# Antibody mutations at the surface of AQUSIP_16680

The target is AQUSIP_16680, a UPF0102 protein from Gammaproteobacteria. Its site spans a helix face, neighbouring strands and loops, and the C-terminal tail. The binder is an antibody Fv, numbered sequentially along each chain.

Target: MIMQDISRKKLGQLKELEAKRFLQGNGLALIEQNYRCYHGEIDLIMRDRDDIVFVEVRSRRRLDYGRAAETVNKNKQTKLARTAMHFLQKRDWLYKVNSRFDIIAMQKVDGEWQLEWIKNAFFSGI

Starting design: VH: EVQLQQSGAELVRPGALVKLSCKASGFTITTRIIHWVKQRPEQGLELIGWIYAGSDRTIYDPKFQDKASITADTSSNTAYLQLSSLTSEDTAVYYCARRERSALRYWGQGTTLTVSS VL: DIKMTQSPSSMSASLGESVTITCKASRDVLIFLSWYQQKPWKSPKTLIYYTSRLADGVPSRFSGSGSGQDYSLTISSLESDDTATYYCLQMFFNDATFGSGTKLELK

Folding the sequences together gives this model.
């Protein structure tokens, strides 16, 4: 029981590590990871040139391309947005920077991670 | 200076297909989201959908899913709205607009489409 | 889909008066609500974004407020140039939605 819980936590950490490495390999710089506040949490916060990119790392389901918002329900989107606003407020960046929400959808196939990077996965009002 | 220059008025027959253009200047269209908006005569504004040309990602309002096709040509810095199977319901002014921080800050001048038999 | 209920649909007011237009969203839109002014035969013009922040060049007699599901636009000291139709827009979710509009005429 305890070993199963540890294995699931390690798998989640490995997915986030692979997503981080993928994004860094595509030129994004890490700002912070696993940011938490009372509204929720954000897996990765990256910089892409002048943009602040909030990243949700998820297990891939069968997705129709162009439908990223359908894989994150509106309640989850609200929590992510509130958490992002909290982060930006803490940095004195709220209303001062461009930002977006991206999804990294991941699936392990034959021992290899397959990643889909969905930029502007749902509307970024920030 | 950011500008969105739209193509000229169109008069077309029912059943036809039309492609409207929105040429951007003052920015590269791969860096921002472009929205398309419909306004029927003496009616309100309706969002059709949007494109982020940086990753060729498009989102459509369900009402326009089978009517509209939004594309972009990065070499000409131009977004396009294609409308198919035209009917009188498609008679409207069509706007393109660039999103910036929760608002449609920059608007094209609009293209009038008239569908007439 | 998020429904936006804008009221009133039309109104008349005199120069110098103050008017308020409201928009109610069917769910929380987290202050990601903007207001637009449209004059006949013209493209819409952004007045307010993030509920209460004035766009560049917009006079301070325009103000916005609200939170959650309930938002308003107030125009104080009405001028003849304010004759227009006004729209709210929620832009929090991918299914961004305009209100139905409010036509403002001055007496």
């Amino acid at each position: 029981m305890i070993m199963q819980d540890i294995s699931r936590k390690k798998l989640g950490q490995l997915k986030e590590l692979e997503a981080k490495r993928f994004l860094q390999g595509n030129g994004l710089a890490l700002i912070e990871q696993n940011y938490r506040c009372y509204h929720g949490e954000i897996d990765l916060i990256m910089r892409d040139r002048d943009d602040i990119v909030f990243v949700e790392v998820r297990s891939r389901r069968r997705l129709d391309y162009g439908r990223a918002a359908e894989t994150v329900n509106k309640n989850k989107q609200t929590k992510l947005a509130r958490t992002a606003m909290h982060f930006l407020q803490k940095r004195d960046w709220l209303y001062k920077v461009n930002s977006r929400f991206d999804i990294i959808a991941m699936q392990k196939v034959d021992g290899e991670w397959q990643l889909e990077w969905i930029k502007n996965a749902f509307f970024s009002g920030i | 200076e950011v500008q969105l220059q739209q193509s000229g008025a169109e008069l077309v027959r029912p059943g036809a297909l039309v492609k409207l253009s929105c040429k951007a200047s003052g920015f590269t269209i791969t860096t921002r989201i472009i929205h398309w908006v419909k306004q029927r005569p003496e009616q309100g504004l309706e969002l059709i959908g949007w494109i982020y040309a940086g990753s060729d990602r498009t989102i459509y309002d369900p009402k326009f899913q089978d009517k509209a096709s939004i594309t972009a040509d990065t070499s000409s810095n131009t977004a396009y709205l294609q409308l198919s199977s035209l009917t009188s319901e498609d008679t409207a002014v069509y706007y393109c607009a660039r999103r910036e921080r929760s608002a449609l800050r920059y608007w094209g001048q609009g293209t009038t489409l008239t569908v007439s038999s | 889909d998020i429904k936006m209920t804008q009221s009133p649909s039309s109104m008349s007011a005199s120069l110098g008066e103050s008017v308020t237009i409201t928009c109610k969203a069917s769910r929380d839109v987290l202050i990601f609500l903007s207001w637009y002014q449209q004059k006949p035969w013209k493209s819409p013009k952004t007045l307010i974004y993030y509920t209460s922040r004035l766009a560049d060049g917009v006079p301070s007699r325009f103000s916005g407020s609200g939170s959650g599901q309930d938002y308003s636009l107030t125009i104080s000291s009405l001028e003849s140039d304010d004759t227009a139709t006004y729209y709210c827009l929620q832009m929090f979710f991918n299914d961004a939605t305009f209100g139905s509009g409010t036509k403002l005429e001055l007496k």

All structures and binding effects here come from computation, not experiment. Each round mutates the running best, and only improvements are carried forward.

## The target's tail and basic patch

Round 1. With heavy-chain p.Thr31Asn/p.Arg99Lys and light-chain p.Ala96Arg, is binding tightened or loosened? Of the original residues, only Arg99 has a steady partner, target Phe123.

Result: Tightened, by prediction, and the mutations are kept. Heavy-chain Lys99 and light-chain Arg96 hydrogen-bond to the target backbone at Ile126 and Ser124, respectively, while heavy-chain Asn31 grazes target Arg49 and Asp51. Basic side chains may suit the tail's backbone oxygens, though no mutation is isolated.

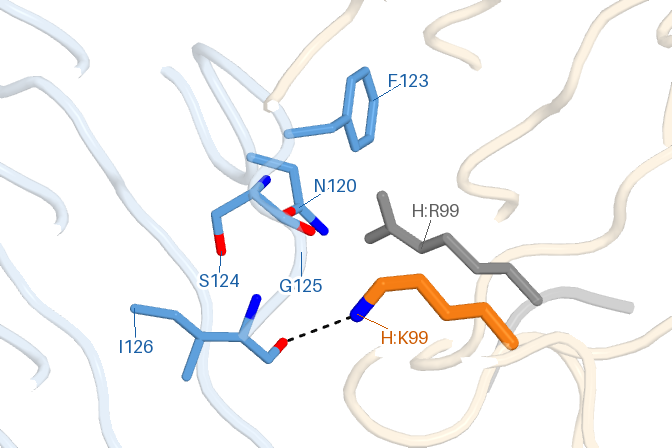
Heavy-chain p.Arg99Lys, old side chain gray and new orange, beside target Asn120 and Phe123 to Ile126 in blue. The close-ups each come from a single predicted structure, whose polar contacts are dashed; the text goes by what most predictions agree on, which may be fewer bonds.

Round 2. What do heavy-chain p.Asn31Ser/p.Lys99Arg and light-chain p.Met91Ser/p.Arg96Ser do to affinity? Asn31 grazes target Arg49 and Asp51; the other three bond to the tail's backbone.

Result: They lower predicted affinity. Positions 99, 91 and 96 of the binder retain faint contacts at most, so the lost hydrogen bonds are a plausible cause.

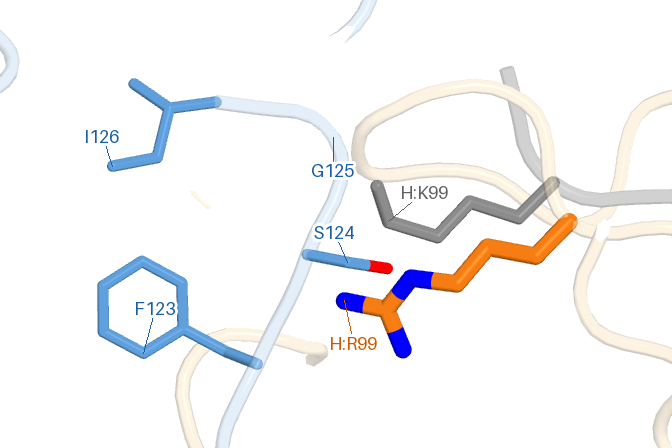
Heavy-chain p.Lys99Arg beside target Phe123 to Ile126.

Round 3. Would heavy-chain p.Gly54Asp with light-chain p.Met91Leu make a stronger or weaker candidate? Gly54 has no steady partner, and Met91 bonds backbone to backbone with target Gly125.

Result: Stronger, as modelled, and both are kept. Heavy-chain Asp54 forms salt bridges with target Arg49 and Lys119, while light-chain Leu91 only brushes the tail. Attraction to this basic patch may outweigh repulsion from nearby target Asp48.

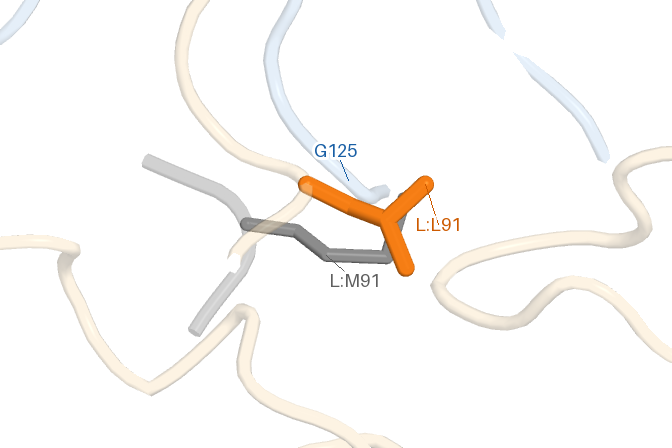
Light-chain p.Met91Leu beside target Gly125.

Round 4. Is heavy-chain p.Tyr52Phe/p.Ser55Pro with light-chain p.Asn94Asp a gain-of-affinity combination? Tyr52 bonds to target Arg100 and rests against Lys119 and Asn120. Ser55 grazes target Lys119, and Asn94 bonds to the target backbone at Ala121 and Phe123.

Result: No, predicted affinity is about unchanged. Heavy-chain Phe52 keeps its packing without the hydrogen bond, and Pro55 loses contact. Light-chain Asp94 bonds to target Phe123 and Ser124, perhaps compensating.

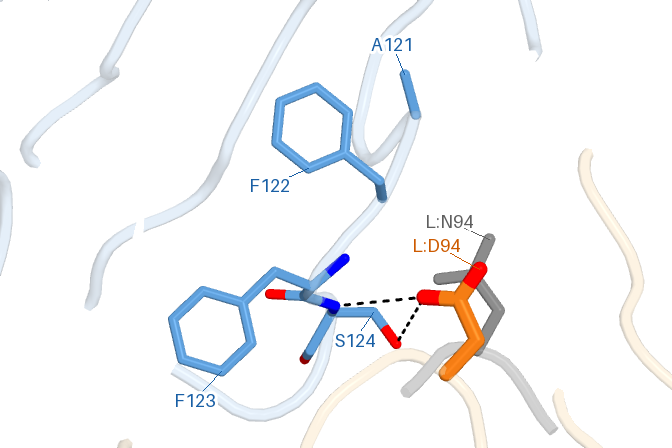
Light-chain p.Asn94Asp beside target Ala121 to Ser124.

## The helix and flanking loops

Round 5. Do heavy-chain p.Thr30Asp and light-chain p.Phe93Met tighten or loosen binding? Thr30 brushes target Arg49, and Phe93 lies against target Lys74.

Result: They are predicted to tighten it, and both join the running best. Heavy-chain Asp30 takes over from Asp54 in the salt bridge to target Arg49, and light-chain Met93 meets target Gln77. Either the charge pairing or the more flexible side chain could contribute.

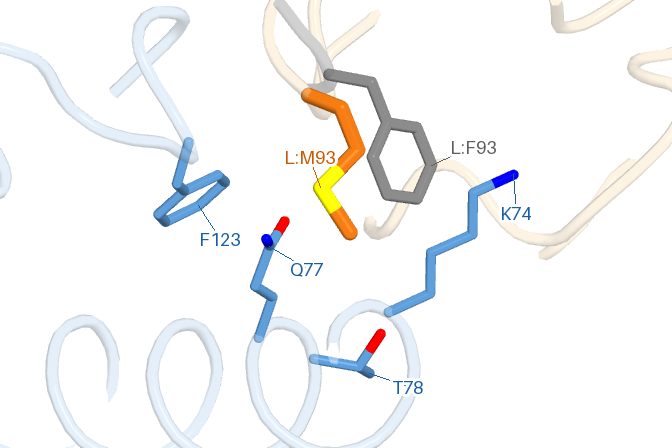
Light-chain p.Phe93Met near target Lys74, Gln77 and Thr78.

Round 6. What does light-chain p.Tyr50Leu/p.Met93Thr do to affinity? Tyr50 rests on target Tyr95, and Met93 on target Gln77.

Result: It leaves computed affinity about the same. Light-chain Leu50 still reaches target Tyr95, while Thr93 loses steady contact, suggesting that the methionine's packing is dispensable.

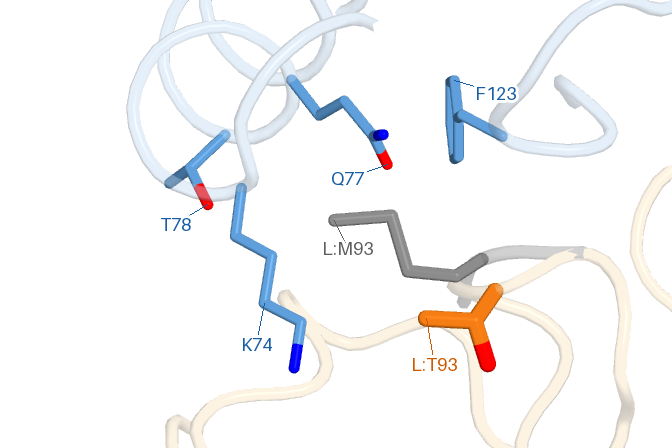
Light-chain p.Met93Thr near target Lys74, Gln77 and Thr78.

Round 7. Would heavy-chain p.Asp30Arg/p.Arg101Ser be a stronger or weaker candidate? Asp30 pairs with target Arg49. Arg101 lies along target Lys96 and Val97 and hydrogen-bonds to target Tyr95 and Asn98.

Result: Much weaker, by prediction. Heavy-chain Arg30 finds no steady partner, and Ser101 only skims the target. Serine is probably too short to follow the loop, and a positive charge near target Arg49 may add to the cost.

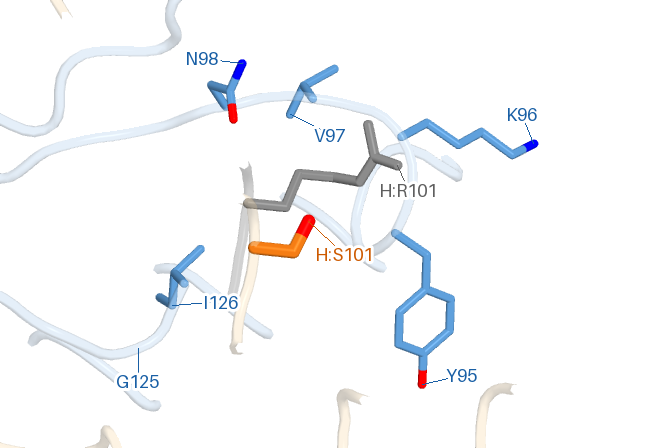
Heavy-chain p.Arg101Ser beside target Tyr95 to Asn98, Gly125 and Ile126.

Round 8. Does heavy-chain p.Arg32Tyr with light-chain p.Tyr49Trp/p.Tyr50Phe/p.Arg96Gly gain affinity? Arg32 forms a salt bridge with target Asp51. Both tyrosines touch target Tyr95, framework Tyr49 only faintly, and Arg96 bonds to target Ser124.

Result: No, predicted affinity falls sharply. Both new light-chain rings lie against target Tyr95, but heavy-chain Tyr32 and light-chain Gly96 lose contact. The extra packing apparently cannot offset the missing salt bridge, or perhaps a loop loosened by glycine.

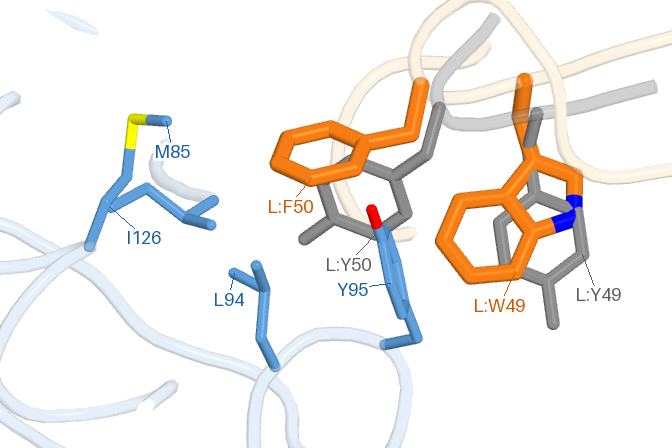
Light-chain p.Tyr49Trp/p.Tyr50Phe near target Leu94, Tyr95 and Ile126.

## The light chain along the tail

Round 9. With heavy-chain p.Asn31Thr/p.Ile33Asn and light-chain p.Asn94Met, is binding tightened or loosened? Asn31 rests on target Arg49, and Ile33 grazes target Asn120 and Ser124. Asn94 bonds to target Ala121 and Ser124 and touches Phe122.

Result: Greatly loosened, as modelled. Light-chain Met94 contacts target Phe123 but cannot replace the hydrogen bonds, a likely cost. Heavy-chain Thr31 keeps only faint contacts and Asn33 no steady ones, which may also matter.

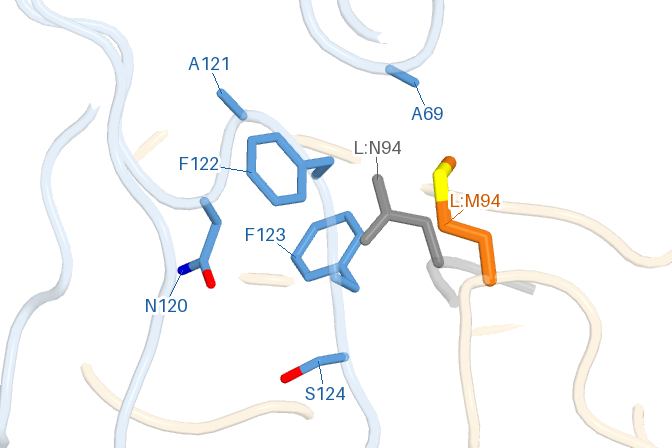
Light-chain p.Asn94Met beside target Asn120 to Ser124.

Round 10. What do heavy-chain p.Asn31Tyr/p.Ser55Ala and light-chain p.Phe32Val/p.Arg96Gln do to affinity? Asn31 touches target Arg49, and Ser55 brushes target Lys119. Phe32 covers target Met85 and the tail, while Arg96 bonds to target Ser124.

Result: They leave predicted affinity roughly level. Light-chain Val32 retains only target Gly125, but Gln96 meets target Phe123. Heavy-chain Tyr31 bonds to target Arg49, and Ala55 touches target Lys119. Gains and losses may cancel.

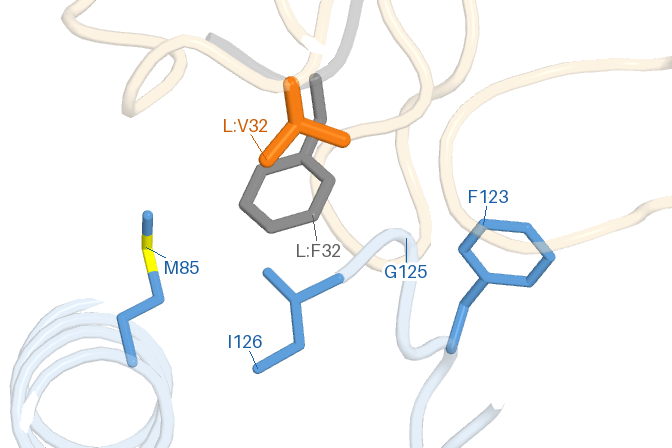
Light-chain p.Phe32Val near target Met85, Phe123, Gly125 and Ile126.

Round 11. Would light-chain p.Tyr50Phe/p.Leu91Ile be stronger or weaker? Tyr50 sits against target Tyr95, and Leu91 skims target Gly125.

Result: Neither; it is modelled as about equivalent. Both replacements keep those partners, suggesting that the tyrosine hydroxyl adds little.

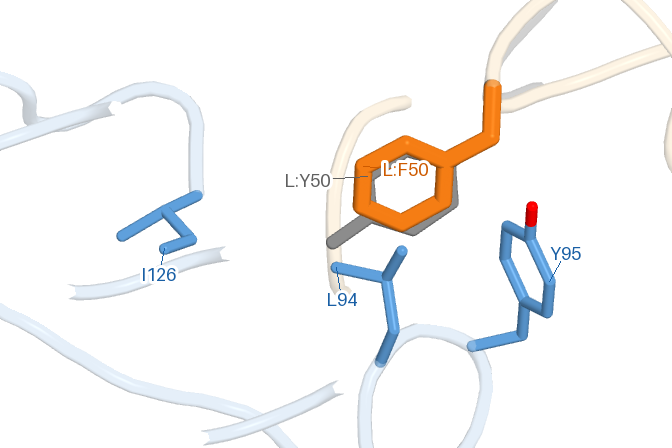
Light-chain p.Tyr50Phe near target Leu94, Tyr95 and Ile126.

## The backbone and surfaces around target Phe123

Round 12. Is heavy-chain p.Arg57Gln with light-chain p.Leu30Phe a gain-of-affinity pair? Arg57 reaches target Ile118 and bonds to the backbone from Lys119 to Ala121. Leu30 touches target Arg82.

Result: No, it greatly reduces computed affinity. Heavy-chain Gln57 loses the packing and the bond to target Ala121. Light-chain Phe30 adds contact with target Thr78, but light-chain Asp28 loses its salt bridge to target Arg82. Either disruption could be responsible.

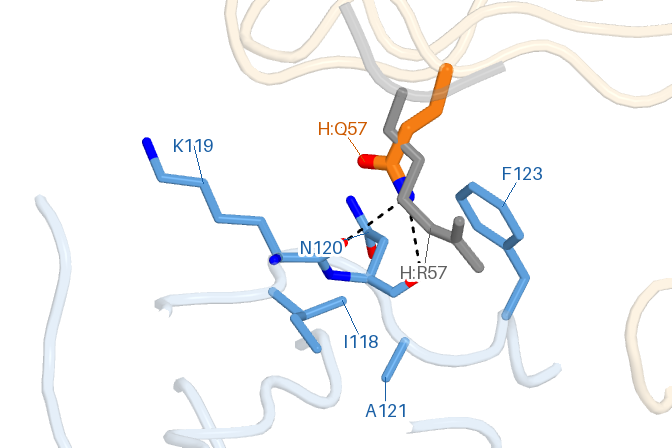
Heavy-chain p.Arg57Gln beside target Ile118 to Ala121.

Round 13. With light-chain p.Met93Phe/p.Arg96Ser, is binding tightened or loosened? Met93 touches target Gln77, and Arg96 bonds to target Ser124.

Result: Seemingly neither, by prediction. Both replacements make only glancing contacts, so neither old side chain appears essential.

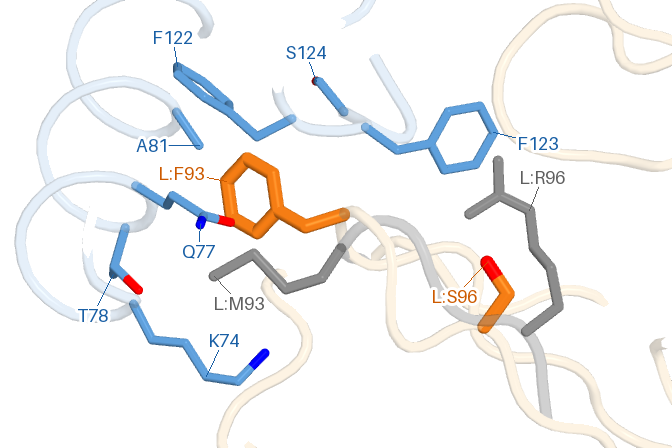
Light-chain p.Met93Phe/p.Arg96Ser near target Gln77, Thr78, Phe123 and Ser124.

Round 14. What does heavy-chain p.Asp30Leu/p.Tyr52Phe do to affinity? Asp30 pairs with target Arg49, and Tyr52 bonds to target Arg100.

Result: It leaves expected affinity about unchanged. Heavy-chain Leu30 grazes target Arg49, and Phe52 stays against target Lys119 and Asn120. The lost polar interactions may be worth little because water competes for them.

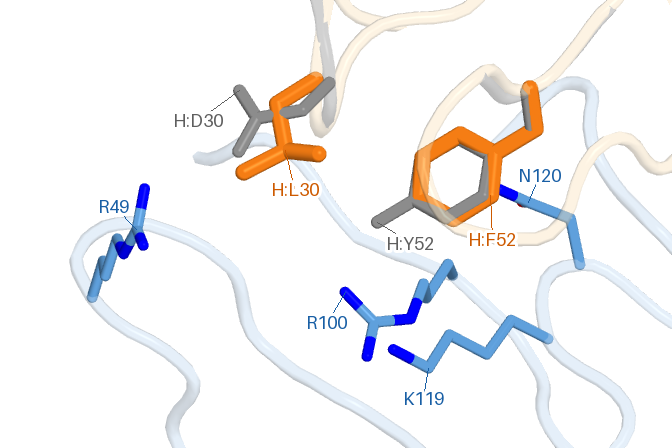
Heavy-chain p.Asp30Leu/p.Tyr52Phe near target Arg49, Arg100, Lys119 and Asn120.

Round 15. Would heavy-chain p.Arg32Asp/p.Arg57Val with light-chain p.Arg53Asp/p.Asn94Thr be stronger or weaker? In that order, the old residues engage target Asp51, Ile118 to Ala121, Tyr95 and the tail.

Result: Far weaker, by prediction. The complex cannot be modelled reliably, so its contacts are unknown. Repulsion from target Asp51 and lost backbone bonds are possible causes.

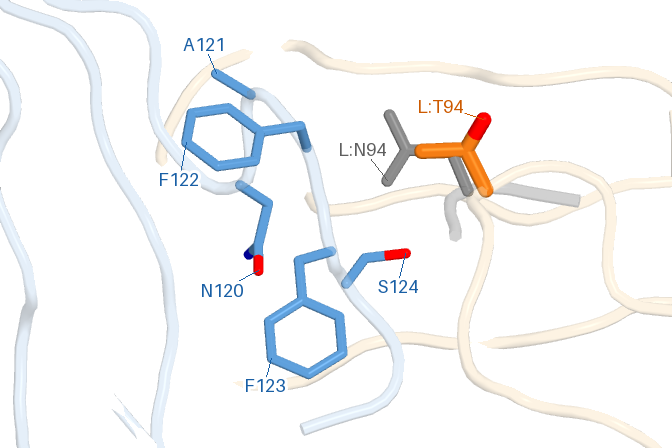
Light-chain p.Asn94Thr, overlaid on the running best's pose, beside target Asn120 to Ser124.

Round 16. Does heavy-chain p.Ala53Pro/p.Thr58Ile with light-chain p.Asp95Leu/p.Arg96Gln gain affinity? Only Arg96 has a steady partner, target Ser124.

Result: Yes, predicted affinity improves, and all four are kept. Light-chain Gln96 and heavy-chain Ile33, His35 and Trp50 gather around target Phe123, while the other replacements make no steady contact. The same cluster appears without a gain in round 10, so contacts alone do not explain this outcome.

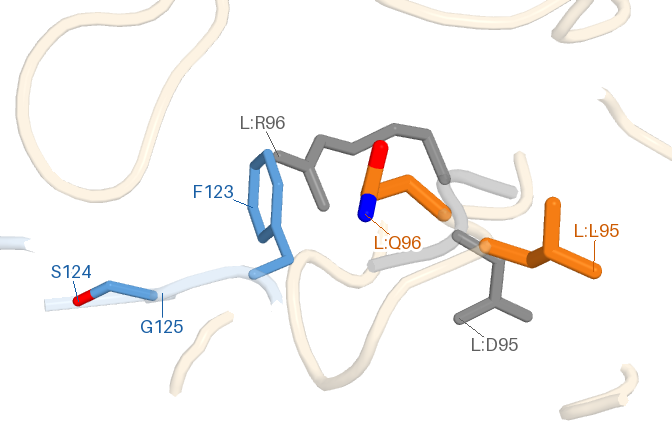
Light-chain p.Asp95Leu/p.Arg96Gln beside target Phe123 to Gly125.

## The whole interface

The overall best combines rounds 1, 3, 5 and 16. It has a confidently modelled interface and is predicted to bind far better than the start.

Final design: VH: EVQLQQSGAELVRPGALVKLSCKASGFTIDNRIIHWVKQRPEQGLELIGWIYPDSDRIIYDPKFQDKASITADTSSNTAYLQLSSLTSEDTAVYYCARKERSALRYWGQGTTLTVSS VL: DIKMTQSPSSMSASLGESVTITCKASRDVLIFLSWYQQKPWKSPKTLIYYTSRLADGVPSRFSGSGSGQDYSLTISSLESDDTATYYCLQLFMNLQTFGSGTKLELK

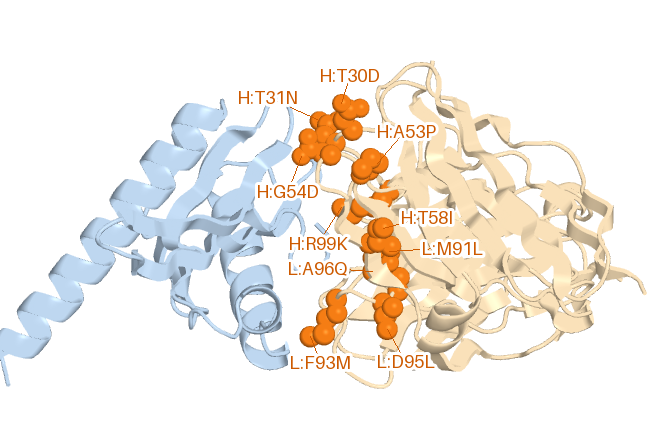
The final complex, target pale blue and binder pale orange, with side chains that differ from the start as orange spheres.

Because mutations always come in groups, preferences at single positions remain inferences. The predictions favor long, basic side chains that reach the target's backbone: heavy-chain Arg57, Lys99 and Arg101. They also favor complementary charges, with heavy-chain Arg32 facing target Asp51, heavy-chain Asp54 facing target Lys119, and light-chain Asp28 facing target Arg82. Light-chain position 94 suits asparagine or aspartate, which can bond to the tail.

In the best model, heavy-chain Ile33, His35 and Trp50 and light-chain Leu91 and Gln96 surround target Phe123. Light-chain position 50 accepts a ring or leucine against target Tyr95, and light-chain position 93 is tolerant.

The predictions favor avoiding shorter side chains at heavy-chain 57 and 101, a positive charge at heavy-chain 30, loss of the positive charge at heavy-chain 32, and a nonpolar side chain at light-chain 94.